The target is ferrous iron transport protein A.

Target sequence: MSHPAEPIHRDAISPDRVPRAREDHVAEAPVSLASLEVGATARVVSVDAEGPAGRRLQDLGFVPGTLVEVRRRAPLGDPVEFELRGTHLCLRRGEAARIRVRRA

Starting nanobody, numbered sequentially along the chain: QVQLQESGGGLVQAGGSLRLSCAASGTISNIFWMGWYRQAPGKEREFVATIESSGITNYADSVKGRFTISRDNAKNTVYLQMNSLKPEDTAVYYCAVALRSRPRGIYWGQGTQVTVSS

Here is the predicted structure of the unmutated complex.
Amino acid sequence: MSHPAEPIHRDAISPDRVPRAREDHVAEAPVSLASLEVGATARVVSVDAEGPAGRRLQDLGFVPGTLVEVRRRAPLGDPVEFELRGTHLCLRRGEAARIRVRRA
Amino acid sequence: QVQLQESGGGLVQAGGSLRLSCAASGTISNIFWMGWYRQAPGKEREFVATIESSGITNYADSVKGRFTISRDNAKNTVYLQMNSLKPEDTAVYYCAVALRSRPRGIYWGQGTQVTVSS
């Protein structure tokens, strides 16, 4: 028994492919950057921090629209290395949690 | 296969409160986030609130300060406490779940109607 539950419920794709129009009419939910898995890419929505901490994240390039990739995690899961605009940098989970993104 | 069961919708006067619940069951493992979207007649379905597996919450600007999302980790159930309801909150509210195995896919509930009268 295959996973009949998986396919289709949204099968609009089968016959005459219109799936690229997939106007689910639904914007993806924002999530924190800290929650993304290694290998994920996303675009920054906002930074949820004020003062020096928020300014520092913005100065590092975490501004709306910037594409970010999660590169790797340290052995204990913190800190996490990110890539943006060709630059690699590390944030601790608490810092990354202040950055809202949408998957790209 | 993921199944979502919403409850808690209904009719309420402006200024009132409702609490929505959504229980997830089926082949669910490693939930990424759970949350709520809503759709008013003639409008597109819009994000309301999510809670990530880490506990981080995200809210649409239109509901911040009035709605609170929470989760019962043991029951794979998400709740939306809706306070200070306004007629503009009238919509069908849909439970939404993303799994880490398919982080871009959204599993949807059947929806529960919330109607706020003035």

All structures and outcomes here are computed predictions, and none comes from an assay.

What happens when the binder's Thr50 goes to Phe and Glu52 to Ala, both in the CDR2 loop? Thr50 grazes target Ala29 and Pro30, while Glu52 rests against target Val31 and hydrogen-bonds to Ser32 and Ser35. The variant is expected to be a far weaker binder, so the starting design remains the parent sequence. No reliable pose emerges. Lost hydrogen bonds, crowding by the new ring, or both could be responsible.

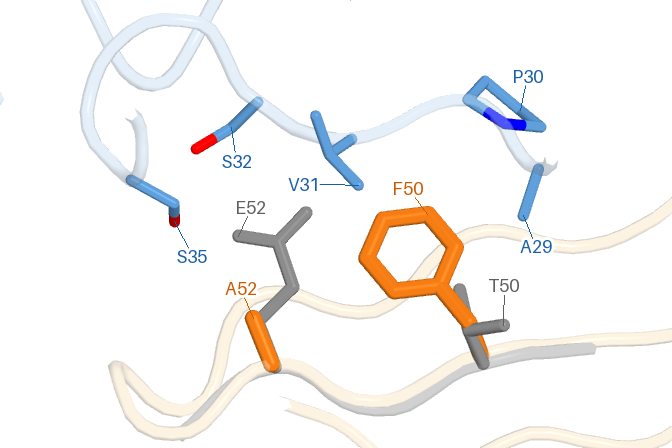
Thr50 to Phe and Glu52 to Ala on the parent's pose near target Ala29, Pro30, Ser32 and Ser35, with old side chains gray, new ones orange and target residues blue. Dashes in these pictures mark polar contacts in a single prediction; the text follows the consensus of the predictions, so the two can differ.

What does Met34 to Arg do in CDR1? The methionine has no stable contact with the target. This variant is superior by the score and becomes the parent sequence. Arg34 makes no stable contact either, though the pose shifts and binder Glu52 loses a hydrogen bond to target Ser32. The contacts don't explain the gain.

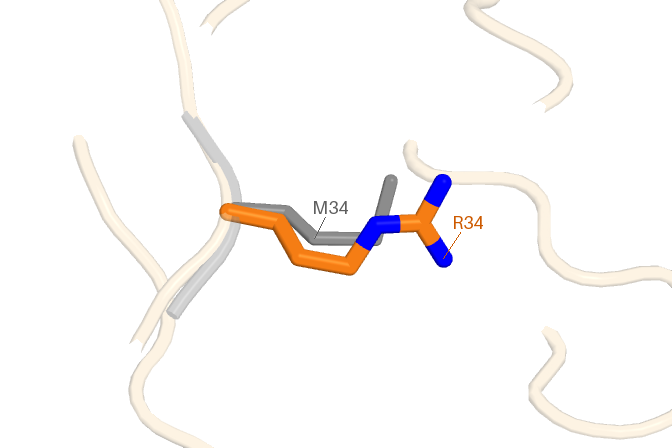
Met34 to Arg, with the old binder overlaid on the new pose and no target residue close enough to draw.

How about Gly105 to Asp, at a CDR3 position that just brushes target Arg22? The variant is about as likely to bind, by the model, and is not kept. The pose moves, and the aspartate finds no lasting partner despite the positive charge nearby.

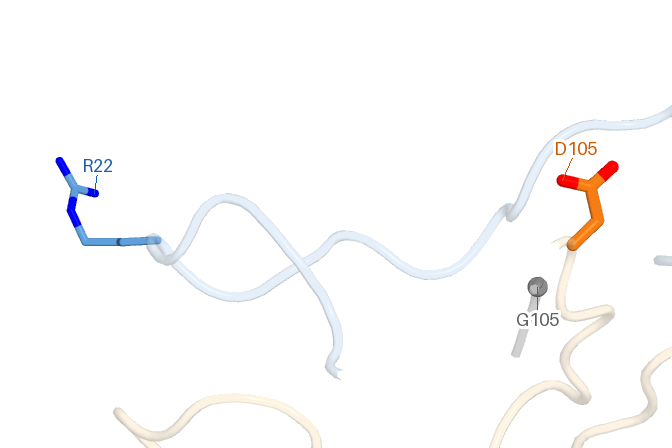
Gly105 to Asp beside target Arg22.

What comes of pairing Arg102 to Thr with Ile106 to Leu in CDR3? Arg102 lightly touches target Ile13, and Ile106 skims target Arg22 and Val26. The pair is far inferior by the score and is dropped. Thr102 has no stable contact, while Leu106 forms a backbone-to-backbone hydrogen bond with target Arg22. The binder also shifts, and its Glu52 stops packing against target Ser32. The rearrangement may cost more than the new bond returns, but neither swap can be singled out.

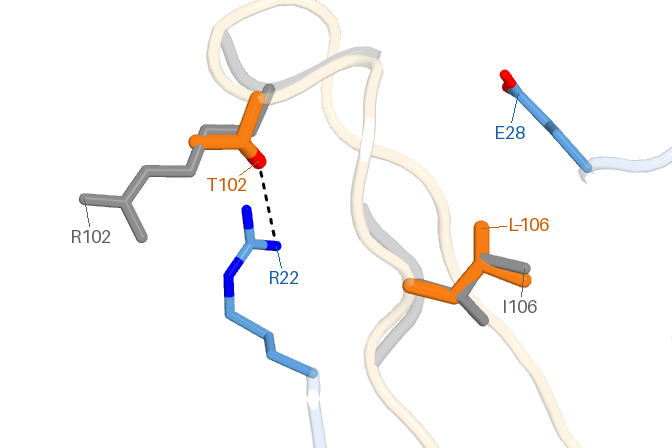
Arg102 to Thr and Ile106 to Leu on the new pose, with target Arg22 and Glu28.

How does Pro103 to Arg fare? This CDR3 proline leans on a target residue that happens to share its number, Arg103. Predicted binding is about the same, and the parent sequence stays. The new arginine has no steady partner. In the shifted pose, binder Phe32 picks up packing against target Arg103 while binder Glu52 loses its packing against target Ser32, so gains and losses may cancel.

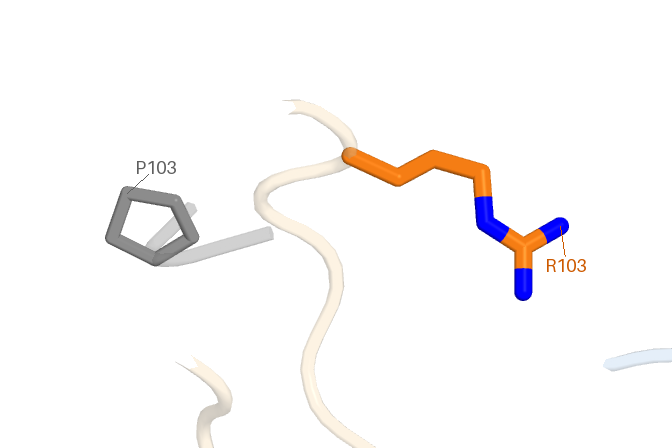
Binder Pro103 to Arg on the new pose, with no target residue near enough to draw.

What if Phe32 to Tyr adds a hydroxyl to the CDR1 ring that lies against target Val31 and Ser35? The variant is level by the score and is not carried forward. Tyr32 keeps that packing, reaches target Arg103, and hydrogen-bonds to both Ser35 and Arg103. Binder Glu52 also regains its bond to target Ser32. Perhaps these bonds only replace ones the same groups would make with water.

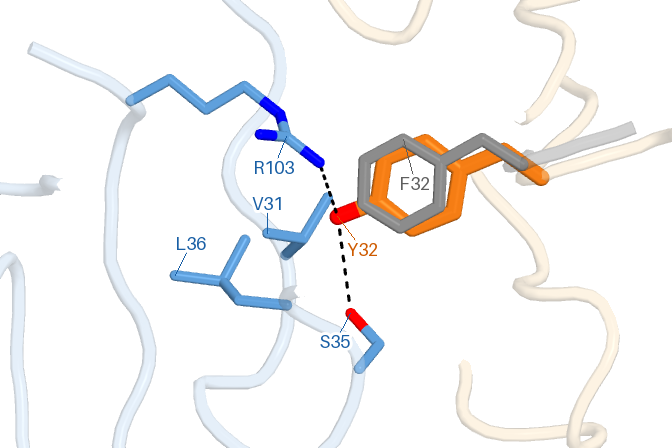
Phe32 to Tyr among target Val31, Ser35, Leu36 and Arg103.

What is the effect of Asn58 to Leu in CDR2? The asparagine sits against target Arg100 and hydrogen-bonds to it. The variant is far less likely to bind, by the model, so Asn58 stays. As the pose shifts, leucine settles against target Pro30 and Val31 instead. That nonpolar contact apparently does not make up for letting go of Arg100.

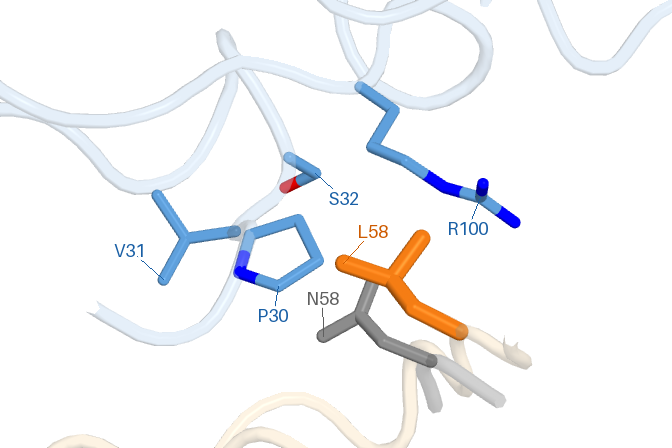
Asn58 to Leu with target Pro30, Val31, Ser32 and Arg100.

And Arg104 to Leu in CDR3? The arginine forms a salt bridge with target Glu28 and a hydrogen bond to the backbone of target Ala104. This variant is expected to be a much weaker binder and is set aside. It cannot be placed on the target with confidence. Leucine can supply neither the charge nor the side-chain hydrogen bond, which probably accounts for the drop.

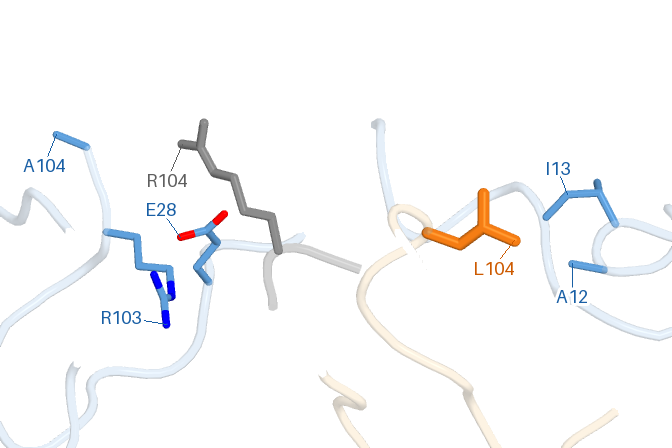
Arg104 to Leu on the parent's pose, near target Glu28, Arg103 and Ala104.

Where do Thr57 to Arg in CDR2 and Gly105 to Ile in CDR3 lead? The backbone of Thr57 hydrogen-bonds to target Arg100, and Gly105 grazes target Arg22. The result is about even by the score, leaving the parent sequence in place. Neither new residue holds a contact. Binder Pro103 leaves target Arg103, and binder Arg104 moves near that like charge while losing its bond to target Ala104. Why these losses cost so little is unclear.

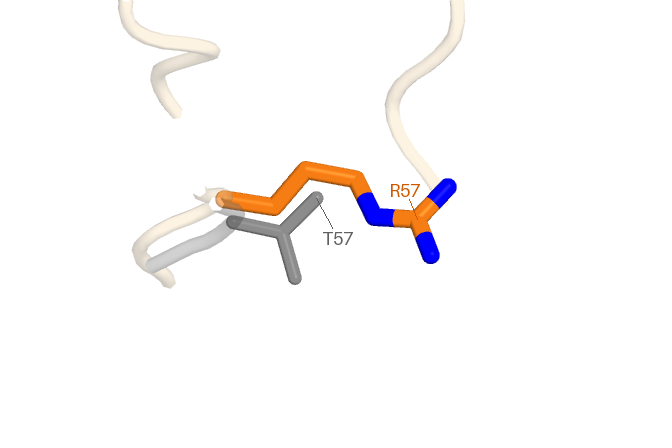
Thr57 to Arg, with no target residue within drawing distance.

What about Asn58 to Ile together with Gly105 to Asp? In the parent sequence, Asn58 packs and hydrogen-bonds with target Arg100, and Gly105 barely reaches target Arg22. The variant is expected to be a stronger binder, and both swaps are carried forward. Ile58 spans target Pro30, Val31 and Arg100, while Asp105 only brushes Arg22. Binder Glu52 trades packing against target Ser32 for a hydrogen bond. Since Asp105 alone changed little, isoleucine is the likelier contributor. It branches closer to the backbone than leucine, a shape that may let it cover the nonpolar patch without giving up Arg100.

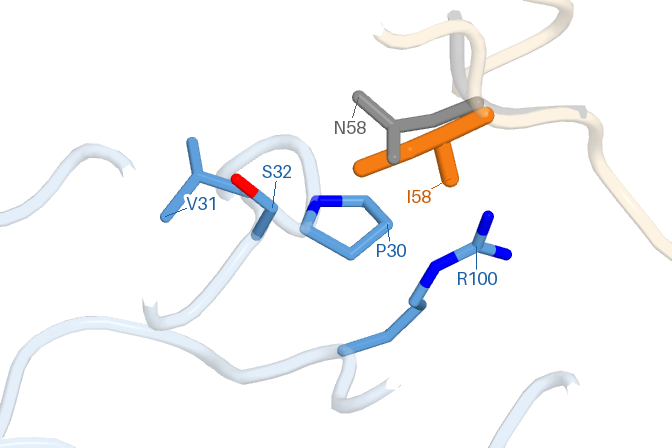
Asn58 to Ile with target Pro30, Val31, Ser32 and Arg100.

How does the design respond to Arg104 to Tyr? Here the arginine pairs with target Glu28, lies against target Arg103 and bonds to the backbone of target Ala104. The variant is inferior by the score and is discarded. Tyrosine makes only glancing contact with those residues, although binder Phe32 gains packing against target Arg103. The missing salt bridge is again a likely cause.

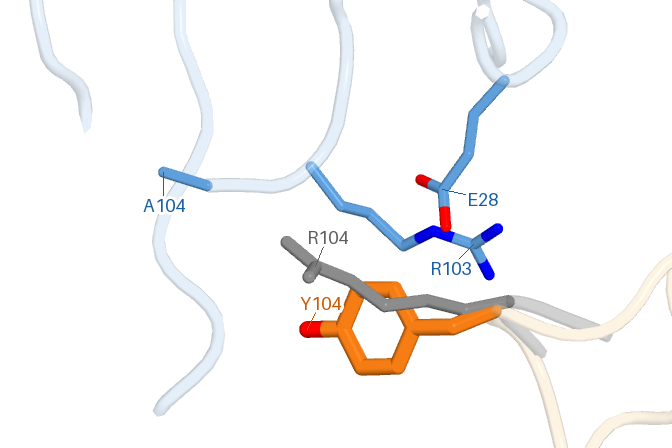
Arg104 to Tyr on the new pose, with target Glu28, Arg103 and Ala104.

What does Ile56 to Leu change in CDR2, where the isoleucine nestles against target Ser32 and Ala97? The variant is less likely to bind, by the model, and is not kept. Leucine holds on to Ala97 alone, and binder Glu52 loses a hydrogen bond to target Ser32. Moving the side chain's branch point seems to disturb the fit around that serine.

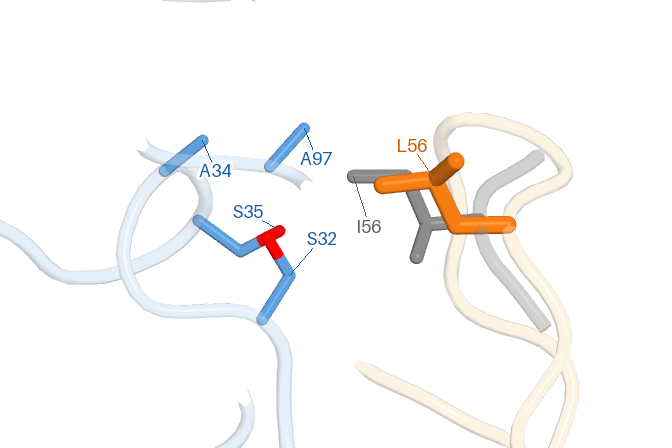
Ile56 to Leu near target Ser32, Ala34, Ser35 and Ala97.

And Ile56 to Val, starting from the same contacts with target Ser32 and Ala97? This variant is more likely to bind, by the model, and becomes the parent sequence. Valine only skims target Ser32, Ala97 and Arg100. Meanwhile, binder Glu52 gains packing against target Ser32 and loses its bond to Ser35. A smaller side chain with isoleucine's branching may let its neighbors settle, though the contacts alone don't establish that.

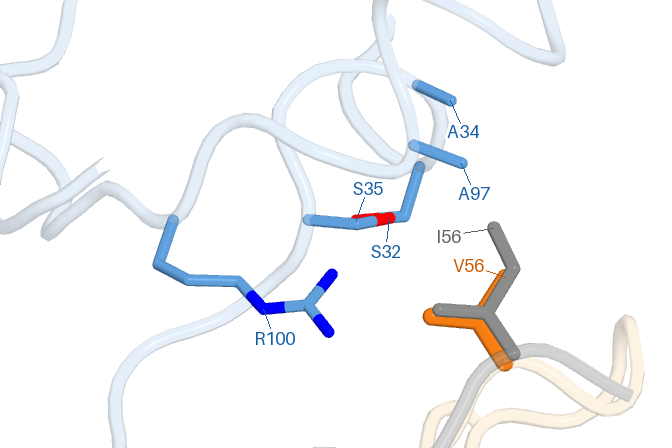
Ile56 to Val near target Ser32, Ser35, Ala97 and Arg100.

What follows from Thr50 to Asn plus Glu52 to Tyr? Thr50 sits at the edge of target Ala29 and Pro30, while Glu52 presses against target Ser32 and hydrogen-bonds to its backbone and side chain. The variant is far inferior by the score, so the parent sequence stands. It yields no trustworthy pose. Tyrosine may be unable to reproduce the glutamate's bonds, but position 50 has again changed alongside it, so the cause remains open.

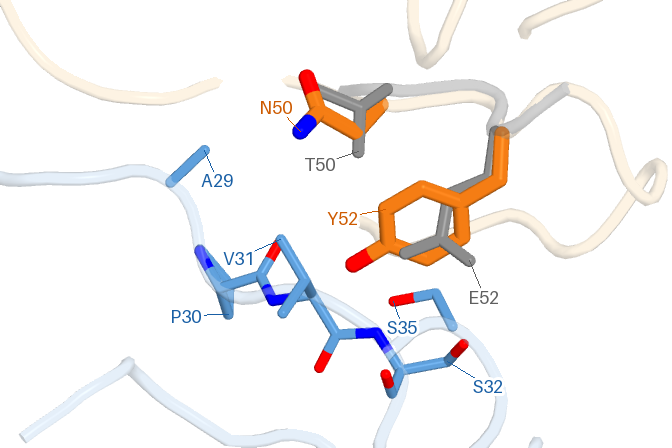
Thr50 to Asn and Glu52 to Tyr on the parent's pose, near target Ala29, Pro30, Ser32 and Ser35.

What happens with a small polar residue, as in Arg104 to Thr? The arginine now bridges to target Glu28 and rests on target Arg103. The variant is expected to be a weaker binder and is dropped. Threonine scarcely reaches either residue, and binder Trp108 loses contact with target Val18 as the pose moves. Aliphatic, aromatic and polar replacements have all fallen short, which suggests that arginine's charge and reach matter.

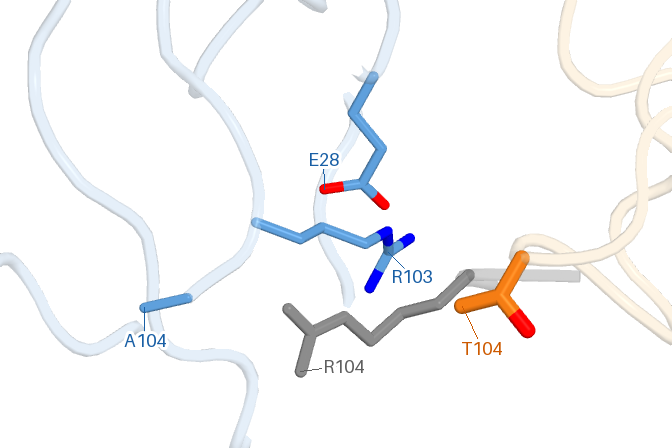
Arg104 to Thr with target Glu28, Arg103 and Ala104.

How does Ile58 to Glu play out, given that the isoleucine covers target Pro30, Val31 and Arg100? The variant is much less likely to bind, by the model, and Ile58 stays. No dependable pose is found. Glutamate could in principle pair with Arg100, but burying its charge against proline and valine is probably too costly.

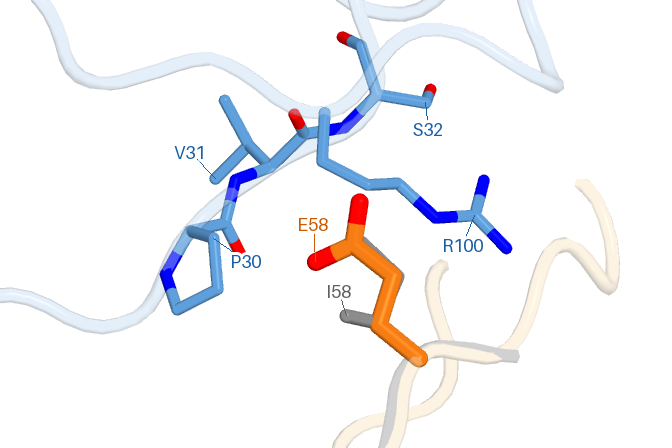
Ile58 to Glu on the parent's pose, with target Pro30, Val31, Ser32 and Arg100.

What do Asp105 to Pro and Tyr107 to His do in CDR3? Asp105 lies near the like charge of target Glu23, and Tyr107 has no stable target contact. The variant is superior by the score and becomes the parent sequence. Pro105 just touches Glu23, and His107 has no steady partner. In the shifted pose, binder Ser101 packs and hydrogen-bonds with target Arg103, which binder Pro103 and Arg104 no longer lean on. Binder Glu52 exchanges a bond to target Ser32 for one to Ser35. Relief of charge repulsion and a reshaped loop are plausible reasons, though the two swaps cannot be separated.

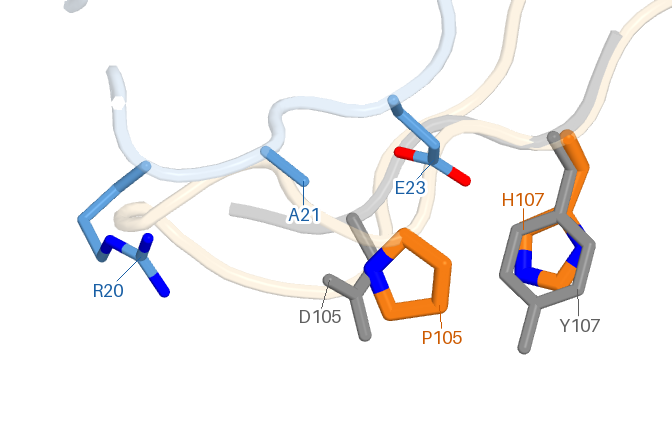
Asp105 to Pro and Tyr107 to His with target Arg20, Ala21 and Glu23.

What if two aromatics come in, Ile58 to Tyr and Arg102 to Trp? Ile58 contacts target Pro30, Val31, Ser32 and Arg100. Arg102 lies against target Arg103 despite their like charges and bonds to the backbone of target Ala104. The variant is expected to be a far weaker binder and is not kept. Its pose is uncertain, and either ring might be too bulky for its site.

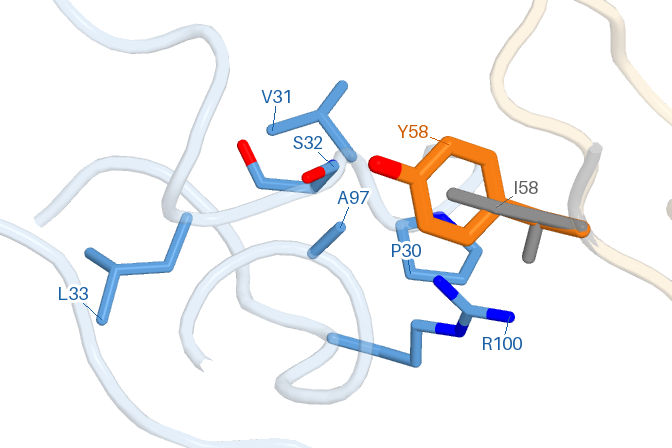
Ile58 to Tyr on the parent's pose, near target Pro30, Val31, Ser32 and Arg100.

The best design overall carries Met34 to Arg, Ile56 to Val, Asn58 to Ile, Gly105 to Pro and Tyr107 to His. It is expected to be a far stronger binder than the starting nanobody, and its interface is predicted with confidence.

Final sequence: QVQLQESGGGLVQAGGSLRLSCAASGTISNIFWRGWYRQAPGKEREFVATIESSGVTIYADSVKGRFTISRDNAKNTVYLQMNSLKPEDTAVYYCAVALRSRPRPIHWGQGTQVTVSS

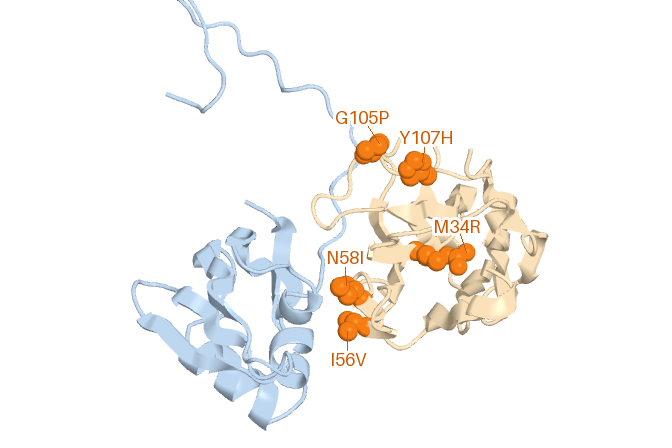
The final complex, with the target pale blue, the binder pale orange and side chains that differ from the start as orange spheres.

So what does this target want? The predictions favor a binder that covers its loop from Val26 to Ser32 with largely aromatic and nonpolar side chains. Binder Tyr37, Arg45 and Trp108 meet target Val26, with Tyr37 also bonding to the loop's backbone. Binder Trp33 and Phe47 cover target Ala29. None of these was varied, so their role is inferred from the structure. At binder position 32, beside target Val31, Phe and Tyr serve about equally.

In CDR2, the predictions favor compact side chains that branch near the backbone: valine at 56, and isoleucine at 58 against target Pro30, Val31 and Arg100. Leucine is disfavored at both, as is glutamate at 58. They also favor keeping binder Thr50 and Glu52, the latter hydrogen-bonding to target Ser32 and Ser35, although these were only changed together.

In CDR3, the clearest predicted preference is for a long, positive arginine at 104, facing target Glu28. Position 105 is tolerant, though a negative charge near target Glu23 may be best avoided. Throughout, the predictions favor side-chain shape and a well-placed charge more consistently than extra hydrogen bonds.